Student: The target is a PE domain-containing protein from Streptomycetaceae.

Target sequence: MPSSTADDDHRDDHNRIPEETDPMTDKTPARLADDAYEALRALNHATLAPTRGDEDWEFPGDAYSVVGNLSQAAMVLPQALEQTEALVKHLEASGNLRSDRNTLDTDLAATYDGLAEAKAAAQTLFEALNRAHSGLSPIAYKD

Starting minibinder sequence: ESELQLYVRILIANLKEFKLDDPDPDLDKKRNKAIELLEKAKTAEEVYNILKELKAAFESKKATEEEDIDRIKYIIRFIQQILNLIESQQ

Backbone model:
Amino acid sequence: MPSSTADDDHRDDHNRIPEETDPMTDKTPARLADDAYEALRALNHATLAPTRGDEDWEFPGDAYSVVGNLSQAAMVLPQALEQTEALVKHLEASGNLRSDRNTLDTDLAATYDGLAEAKAAAQTLFEALNRAHSGLSPIAYKD
Amino acid sequence: ESELQLYVRILIANLKEFKLDDPDPDLDKKRNKAIELLEKAKTAEEVYNILKELKAAFESKKATEEEDIDRIKYIIRFIQQILNLIESQQ
């Protein structure tokens, strides 16, 4: 499973690449969102350890770290959703959009409603994960 | 409650419960001062200035315990996201 950090320590950073031909320094928003999906899928596999003997998934501190990182991921989601909505609104204002089904107004309304609901859900998810993270903070194994 | 107000309220709660296994009295003093100032802050600019200083204080802490490193990282990332939110609203 590829890691999101697999390609960052070996780059030669005296290269000046102002163009799209250097994929190591220019990820598109779509690629970044795909990377987020892949990271979560990898997390699902890596956390089967209670049934599979994975030593990186044994202790309360492991759960604390994972929940903290998931909390921070949820915290950044509302901004990404707002900025996606802003792009769609910018494109709507251009007057150049069409819908293949000739239902553009309905399609845009569904888009905005879904993004607004997703933003609210992300805020609620962050609040819940922050509570869980706080709850894990004092928990440790008895030695 | 605005988005900024929500995140500042949650950050204050996290700062109040913040504790290192290897305590740092100087960081604790700066943390407590920031809580006091955040509770009184009225504008995004005030919040921004308070959080820039607090972030620098957490970034200066050299933690050696792995759990303390994670605790510090969580606060730094939380602060940074609030700073990003304020910047995006201007």

All structures and binding effects here are computed predictions, untested by experiment.

In the first round, binder Arg77 hydrogen-bonds to target Asn69 and touches Gln72, while binder Gln81 touches target Met75 and Val76 and hydrogen-bonds to Gln79. Would p.Arg77Leu with p.Gln81Ala change binding?

Tutor: No, predicted binding is essentially the same, so the start remains the working design. Leu77 keeps only target Gln72, and Ala81 only Met75. Elsewhere, binder Asp70 and Ile82 gain contacts with target Tyr64 and Met75 respectively, perhaps offsetting the losses.

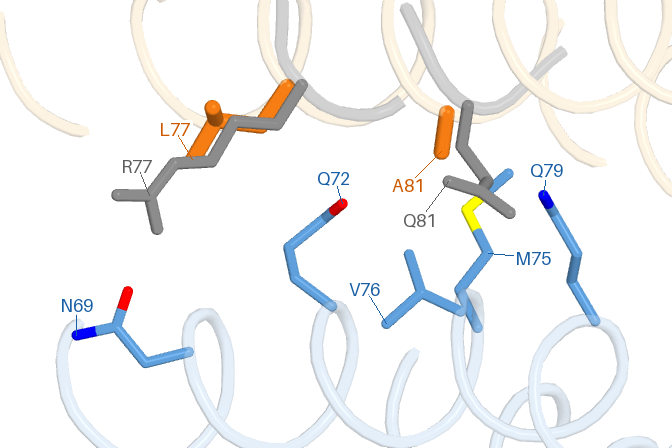
Replacements p.Arg77Leu and p.Gln81Ala, with old side chains gray, new ones orange, and target Asn69, Gln72, Met75, Val76 and Gln79 blue. Here and below, any dashes link polar atoms that lie close in one sampled model; the discussion ignores those that don't recur across predictions.

Student: Binder Ile10, in helix 1, rests against target Phe126 and Glu127. How does p.Ile10Lys stack up against the working design?

Tutor: Behind it on predicted binding. The variant cannot be placed reliably, so its contacts are unknown, but burying a charge beside an aromatic ring may be costly.

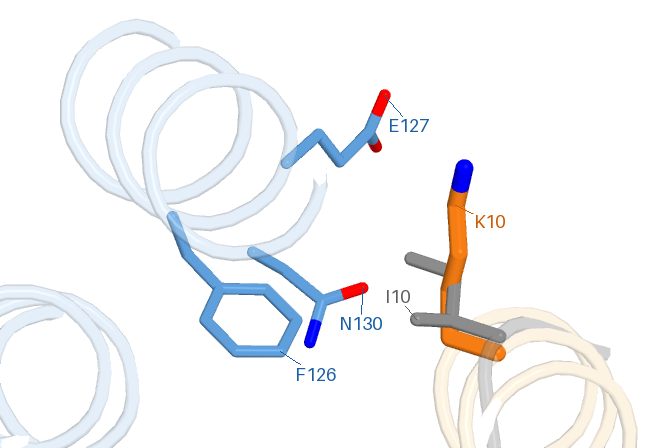
Replacement p.Ile10Lys beside target Phe126, Glu127 and Asn130.

Student: Binder Glu67, in helix 4, only grazes target Gly61. What is your best estimate: does p.Glu67Arg strengthen, weaken or preserve binding?

Tutor: Strengthens, by this estimate, and it joins the working design. Arg67 hydrogen-bonds to the backbone of target Ser137 and Ile139, while binder Arg71 adds a bond to Ser137 and binder Asp70 meets target Tyr64. Arginine probably suits this loop because it is long and, unlike glutamate, donates hydrogen bonds to carbonyls.

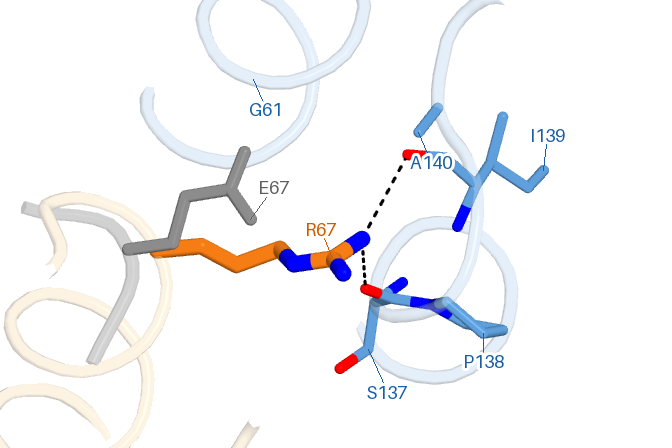
Replacement p.Glu67Arg with target Gly61 and the loop from Ser137 to Ala140.

Student: Binder Asp70, in helix 4, touches target Tyr64 and hydrogen-bonds to Ser65. Would p.Asp70Lys make it bind any differently?

Tutor: Yes, far more weakly in the prediction, so Asp70 stays. No dependable bound arrangement emerges. Lysine may suffer because it cannot accept a hydrogen bond, or because it adds positive charge near binder Arg67 and Arg71.

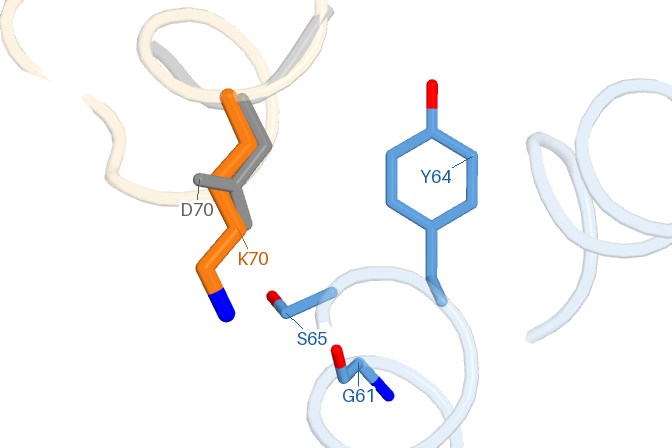
Replacement p.Asp70Lys, laid onto the earlier design's pose, with target Gly61, Tyr64 and Ser65.

Student: Binder Tyr7, in helix 1, lies against target Met75 and Phe126. Binder Tyr74, in helix 4, contacts target Gly68, Ser71, Gln72 and His133 and hydrogen-bonds to Ser71 and Asn130. How does p.Tyr7Val with p.Tyr74Asn compare?

Tutor: Far behind the working design on predicted binding, with no trustworthy placement to read contacts from. Losing both rings probably removes much packing, though neither replacement can be blamed alone.

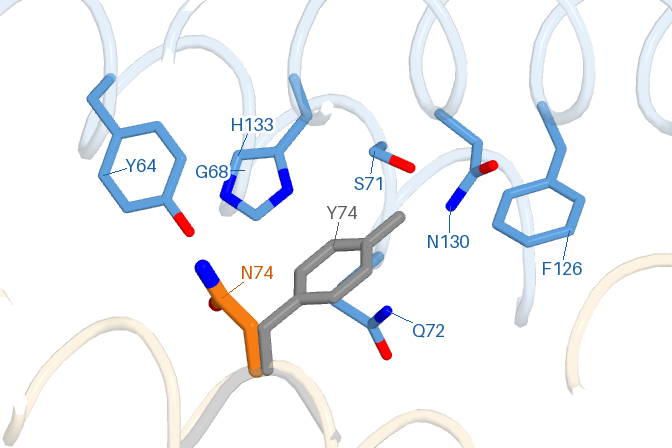
Replacement p.Tyr74Asn, laid onto the earlier design's pose, with target Gly68, Ser71, Gln72, Asn130 and His133.

Student: Binder Glu3, in helix 1, forms a salt bridge with target Lys119 and a hydrogen bond to Gln123, but sits near the like-charged Glu82. Do you expect p.Glu3Trp with p.Tyr74Thr, removing that same ring, to strengthen, weaken or preserve binding?

Tutor: Weaken it greatly, by this estimate. Trp3 meets target Pro78, while Thr74 touches target His133 and makes a backbone hydrogen bond to Gln72. Helix 1 gains other contacts, but binder Arg67 and Gln81 lose their bonds to target Ser137 and Gln79. Threonine seems too short to replace tyrosine, although tryptophan may also hurt.

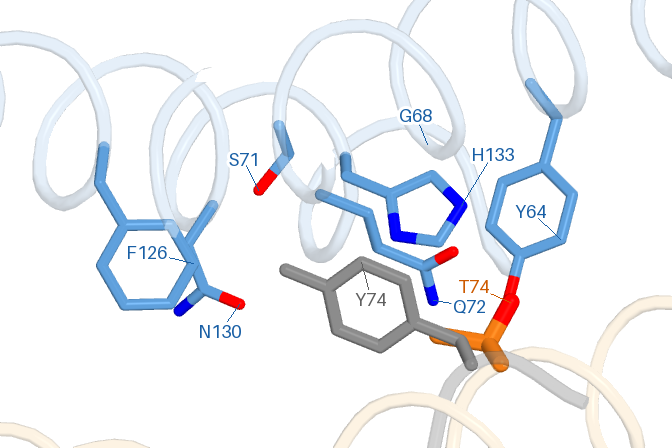
Replacement p.Tyr74Thr among target Gly68, Ser71, Gln72, Asn130 and His133.

Student: In the working design, helix 4's Gln81 still touches target Met75 and Val76 and bonds to Gln79. Would p.Gln81Ile alter binding?

Tutor: Yes, it is predicted to bind more strongly, and Ile81 is carried forward. It gives up the hydrogen bond but nestles against target Gln72, Met75 and Val76, and binder Tyr7 gains a bond to the Met75 backbone. This largely nonpolar patch seems to prefer a branched hydrocarbon.

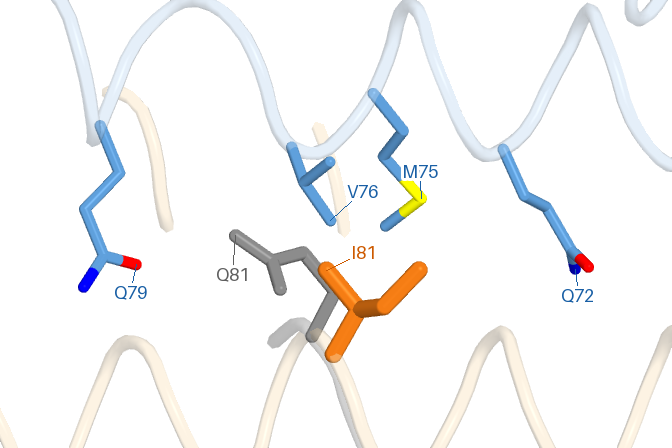
Replacement p.Gln81Ile with target Gln72, Met75, Val76 and Gln79.

Student: Binder Arg71, in helix 4, leans on target Tyr64 and hydrogen-bonds to Ser137's backbone and side chain. How does p.Arg71Val measure up?

Tutor: Far behind on computed binding. Val71 scarcely reaches Tyr64, and binder Asp70 and Tyr74 lose packing against target Tyr64 and Ser71. Contacts gained elsewhere apparently cannot replace arginine's bridge between the target's helix and loop.

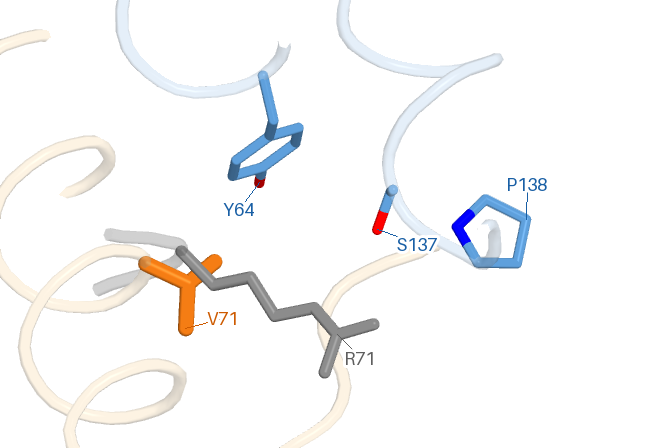
Replacement p.Arg71Val with target Tyr64, Ser137 and Pro138.

Student: Back to binder Ile10, against target Phe126 and Glu127. Does p.Ile10Thr strengthen, weaken or preserve binding?

Tutor: Preserves it, by this estimate, and Ile10 stays. Thr10 touches target Phe126 and Asn130, while binder Leu6 and Arg9 pick up target Glu127, the latter through a salt bridge. Threonine branches like isoleucine, which may retain enough of the fit.

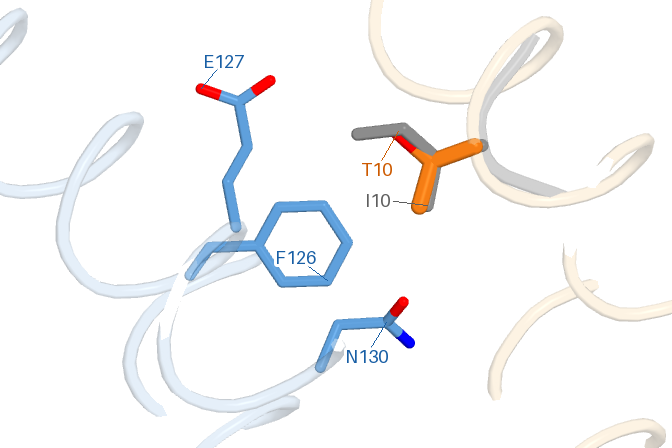
Replacement p.Ile10Thr beside target Phe126, Glu127 and Asn130.

Student: Binder Ile81 covers target Gln72, Met75 and Val76. Would p.Ile81Ala bind differently?

Tutor: Yes, more weakly, as modelled. Ala81 reaches only Met75, and binder Tyr7 loses its bond to that residue's backbone. Being nonpolar seems insufficient here without the bulk to cover the patch.

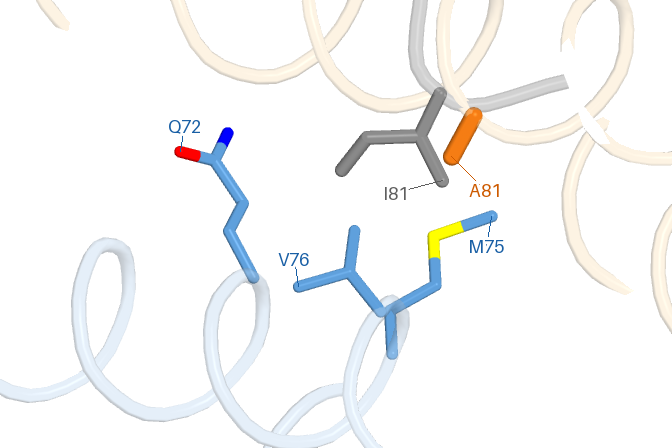
Replacement p.Ile81Ala with target Gln72, Met75 and Val76.

Student: Binder Asn14, in helix 1, hydrogen-bonds to target Asn130. Where does p.Asn14Leu stand against the working design?

Tutor: Behind it on predicted binding. Leu14 merely brushes target Asn130 and Ser134, and binder Ile10 and Tyr74 lose packing against target Glu127 and Ser71. This polar spot probably needs a hydrogen-bonding partner.

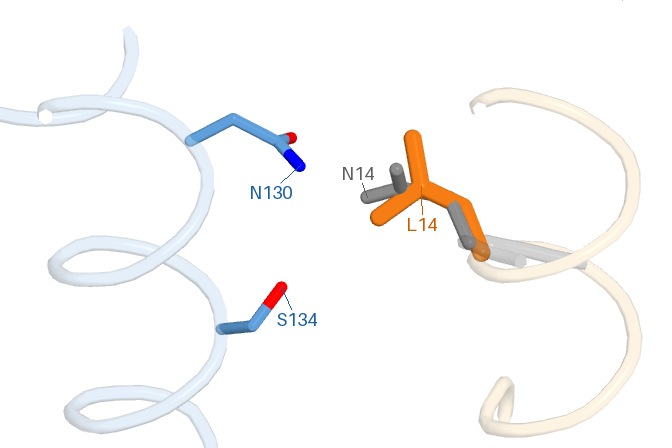
Replacement p.Asn14Leu near target Asn130 and Ser134.

Student: Binder Asp70 still touches target Tyr64 and bonds to Ser65. What is your estimate for p.Asp70Gln: stronger, weaker or preserved binding?

Tutor: Preserved, by this estimate, so Asp70 remains. Gln70 makes the same contacts. Taken with the lysine result, this suggests that accepting a hydrogen bond matters more than carrying a negative charge.

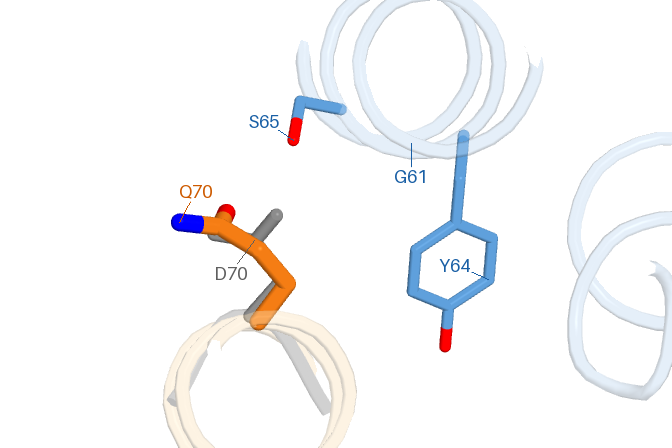
Replacement p.Asp70Gln with target Gly61, Tyr64 and Ser65.

Student: Binder Ile10 contacts target Phe126 and Glu127, and binder Phe78, in helix 4, contacts target Met75 and Phe126. Would p.Ile10Leu with p.Phe78Ile change binding?

Tutor: Yes, predicted binding is much weaker. Leu10 touches target Met75, Phe126 and Asn130, but Ile78 keeps only Met75, and binder Ile81 loses target Gln72. Lost aromatic packing against Phe126 is a plausible cause, though neither replacement is tried alone.

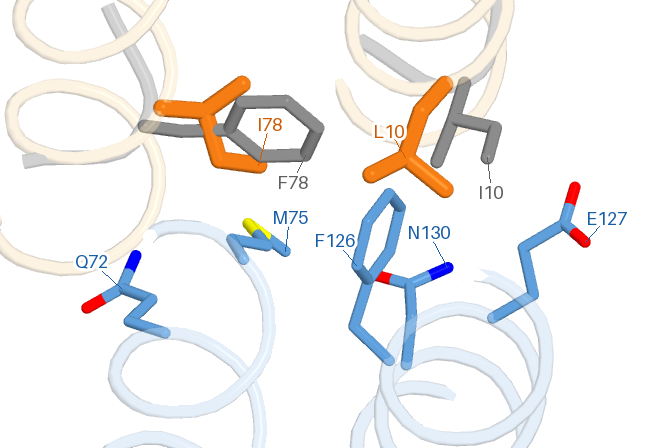
Replacements p.Ile10Leu and p.Phe78Ile with target Gln72, Met75, Phe126, Glu127 and Asn130.

Student: In the current working design, Glu3's only notable neighbor is the like-charged target Glu82. How does p.Glu3Gln stack up?

Tutor: Roughly level on predicted binding, so it is not kept. Gln3 just skims target Pro78, Gln79, Glu82 and Gln123. Removing the repulsion alone apparently offers little.

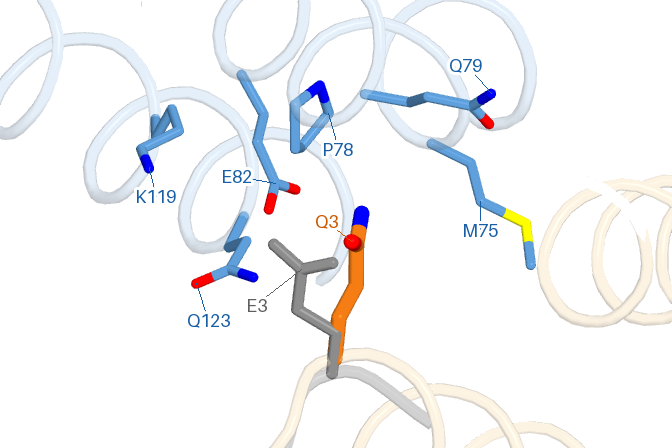
Replacement p.Glu3Gln near target Pro78, Gln79, Glu82 and Gln123.

Student: Binder Leu6, in helix 1, touches target Gln123, and binder Ile81 covers target Gln72, Met75 and Val76. Does p.Leu6Lys with p.Ile81Val strengthen, weaken or preserve binding?

Tutor: Weakens, by this estimate. Lys6 forms a salt bridge with target Glu127, but Val81 retains only Met75, and binder Tyr7 and Tyr74 lose backbone hydrogen bonds with target Met75 and Gln72. The resemblance to Ala81 points to lost bulk, though Lys6 may contribute.

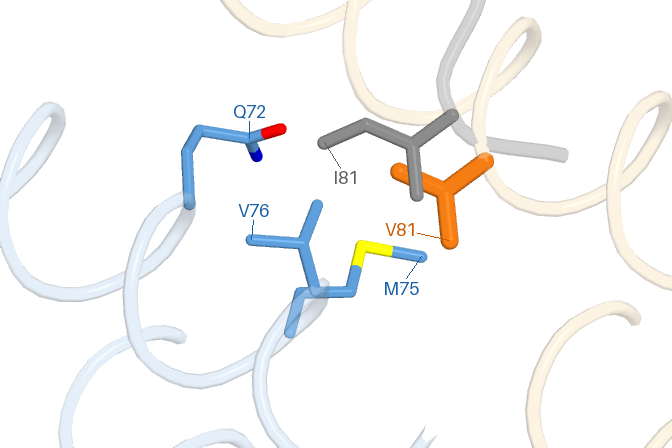
Replacement p.Ile81Val with target Gln72, Met75 and Val76.

Student: Binder Glu17, in helix 1, hydrogen-bonds to target Ser134, and binder Tyr74 engages target Gly68, Ser71, Gln72, Asn130 and His133. Would p.Glu17Gln with p.Tyr74Val bind differently?

Tutor: Yes, far more weakly in the model. Gln17 keeps the Ser134 bond, whereas Val74 retains only His133 and a backbone bond to Gln72. Binder Arg67 also loses its bond to target Ser137. The missing tyrosine is the likelier cause, although its effect is not isolated.

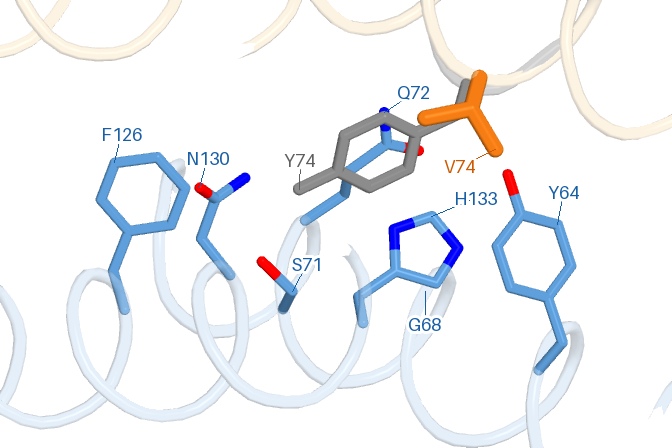
Replacement p.Tyr74Val among target Gly68, Ser71, Gln72, Asn130 and His133.

Student: Binder Glu3 still sits near target Glu82, while binder Leu85, in helix 4, has no consistent target contact. How does p.Glu3Leu with p.Leu85Tyr compare?

Tutor: Far ahead on predicted binding, and both enter the working design. Leu3 fits against target Pro78 and Gln123, and Tyr85 against target Gln79. Binder Leu6, Arg9 and Ile10 gain contacts with target Phe126, Glu127 and Asn130 respectively. Extending the packed surface probably helps, but the credit cannot be divided.

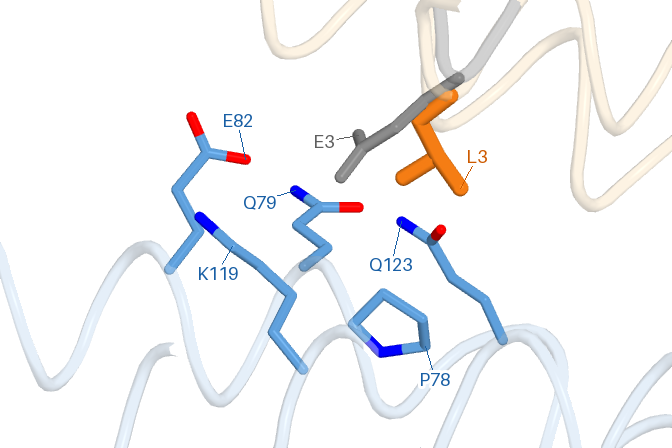
Replacement p.Glu3Leu with target Pro78, Gln79, Glu82, Lys119 and Gln123.

Student: Which design ranks best overall?

Tutor: The one carrying p.Glu3Leu, p.Glu67Arg, p.Gln81Ile and p.Leu85Tyr. It is predicted to bind far better than the start, with a confidently modelled interface.

Its sequence: ESLLQLYVRILIANLKEFKLDDPDPDLDKKRNKAIELLEKAKTAEEVYNILKELKAAFESKKATEERDIDRIKYIIRFIQIILNYIESQQ

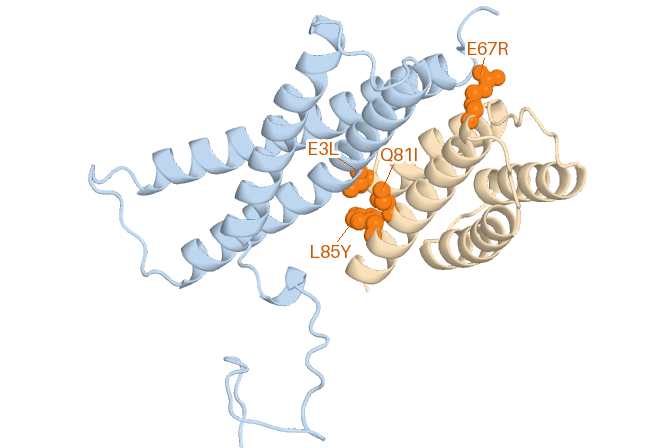
The whole final complex, with the target pale blue, the binder pale orange and side chains that differ from the start as orange spheres.

Student: What does this target want from a binder?

Tutor: The predictions favor a nonpolar core over target Met75, Val76 and Phe126, with aromatic binder Tyr7 and Phe78, isoleucine at 81, and isoleucine or threonine at 10. Binder Tyr74 links target Ser71 and Asn130 nearby. The evidence for those aromatic residues comes from paired replacements, as does that for binder Leu3 and Tyr85, which extend the packing to target Pro78 and Gln79.

Around the core, they favor hydrogen bonds: long donors at binder 67 and 71 for the target's Ser137 to Ile139 stretch, asparagine at binder 14, and aspartate or glutamine at binder 70. They disfavor lysine at binder 10 or 70, leucine at 14, small side chains at 71 or 81, and combinations that remove the interface's aromatic rings.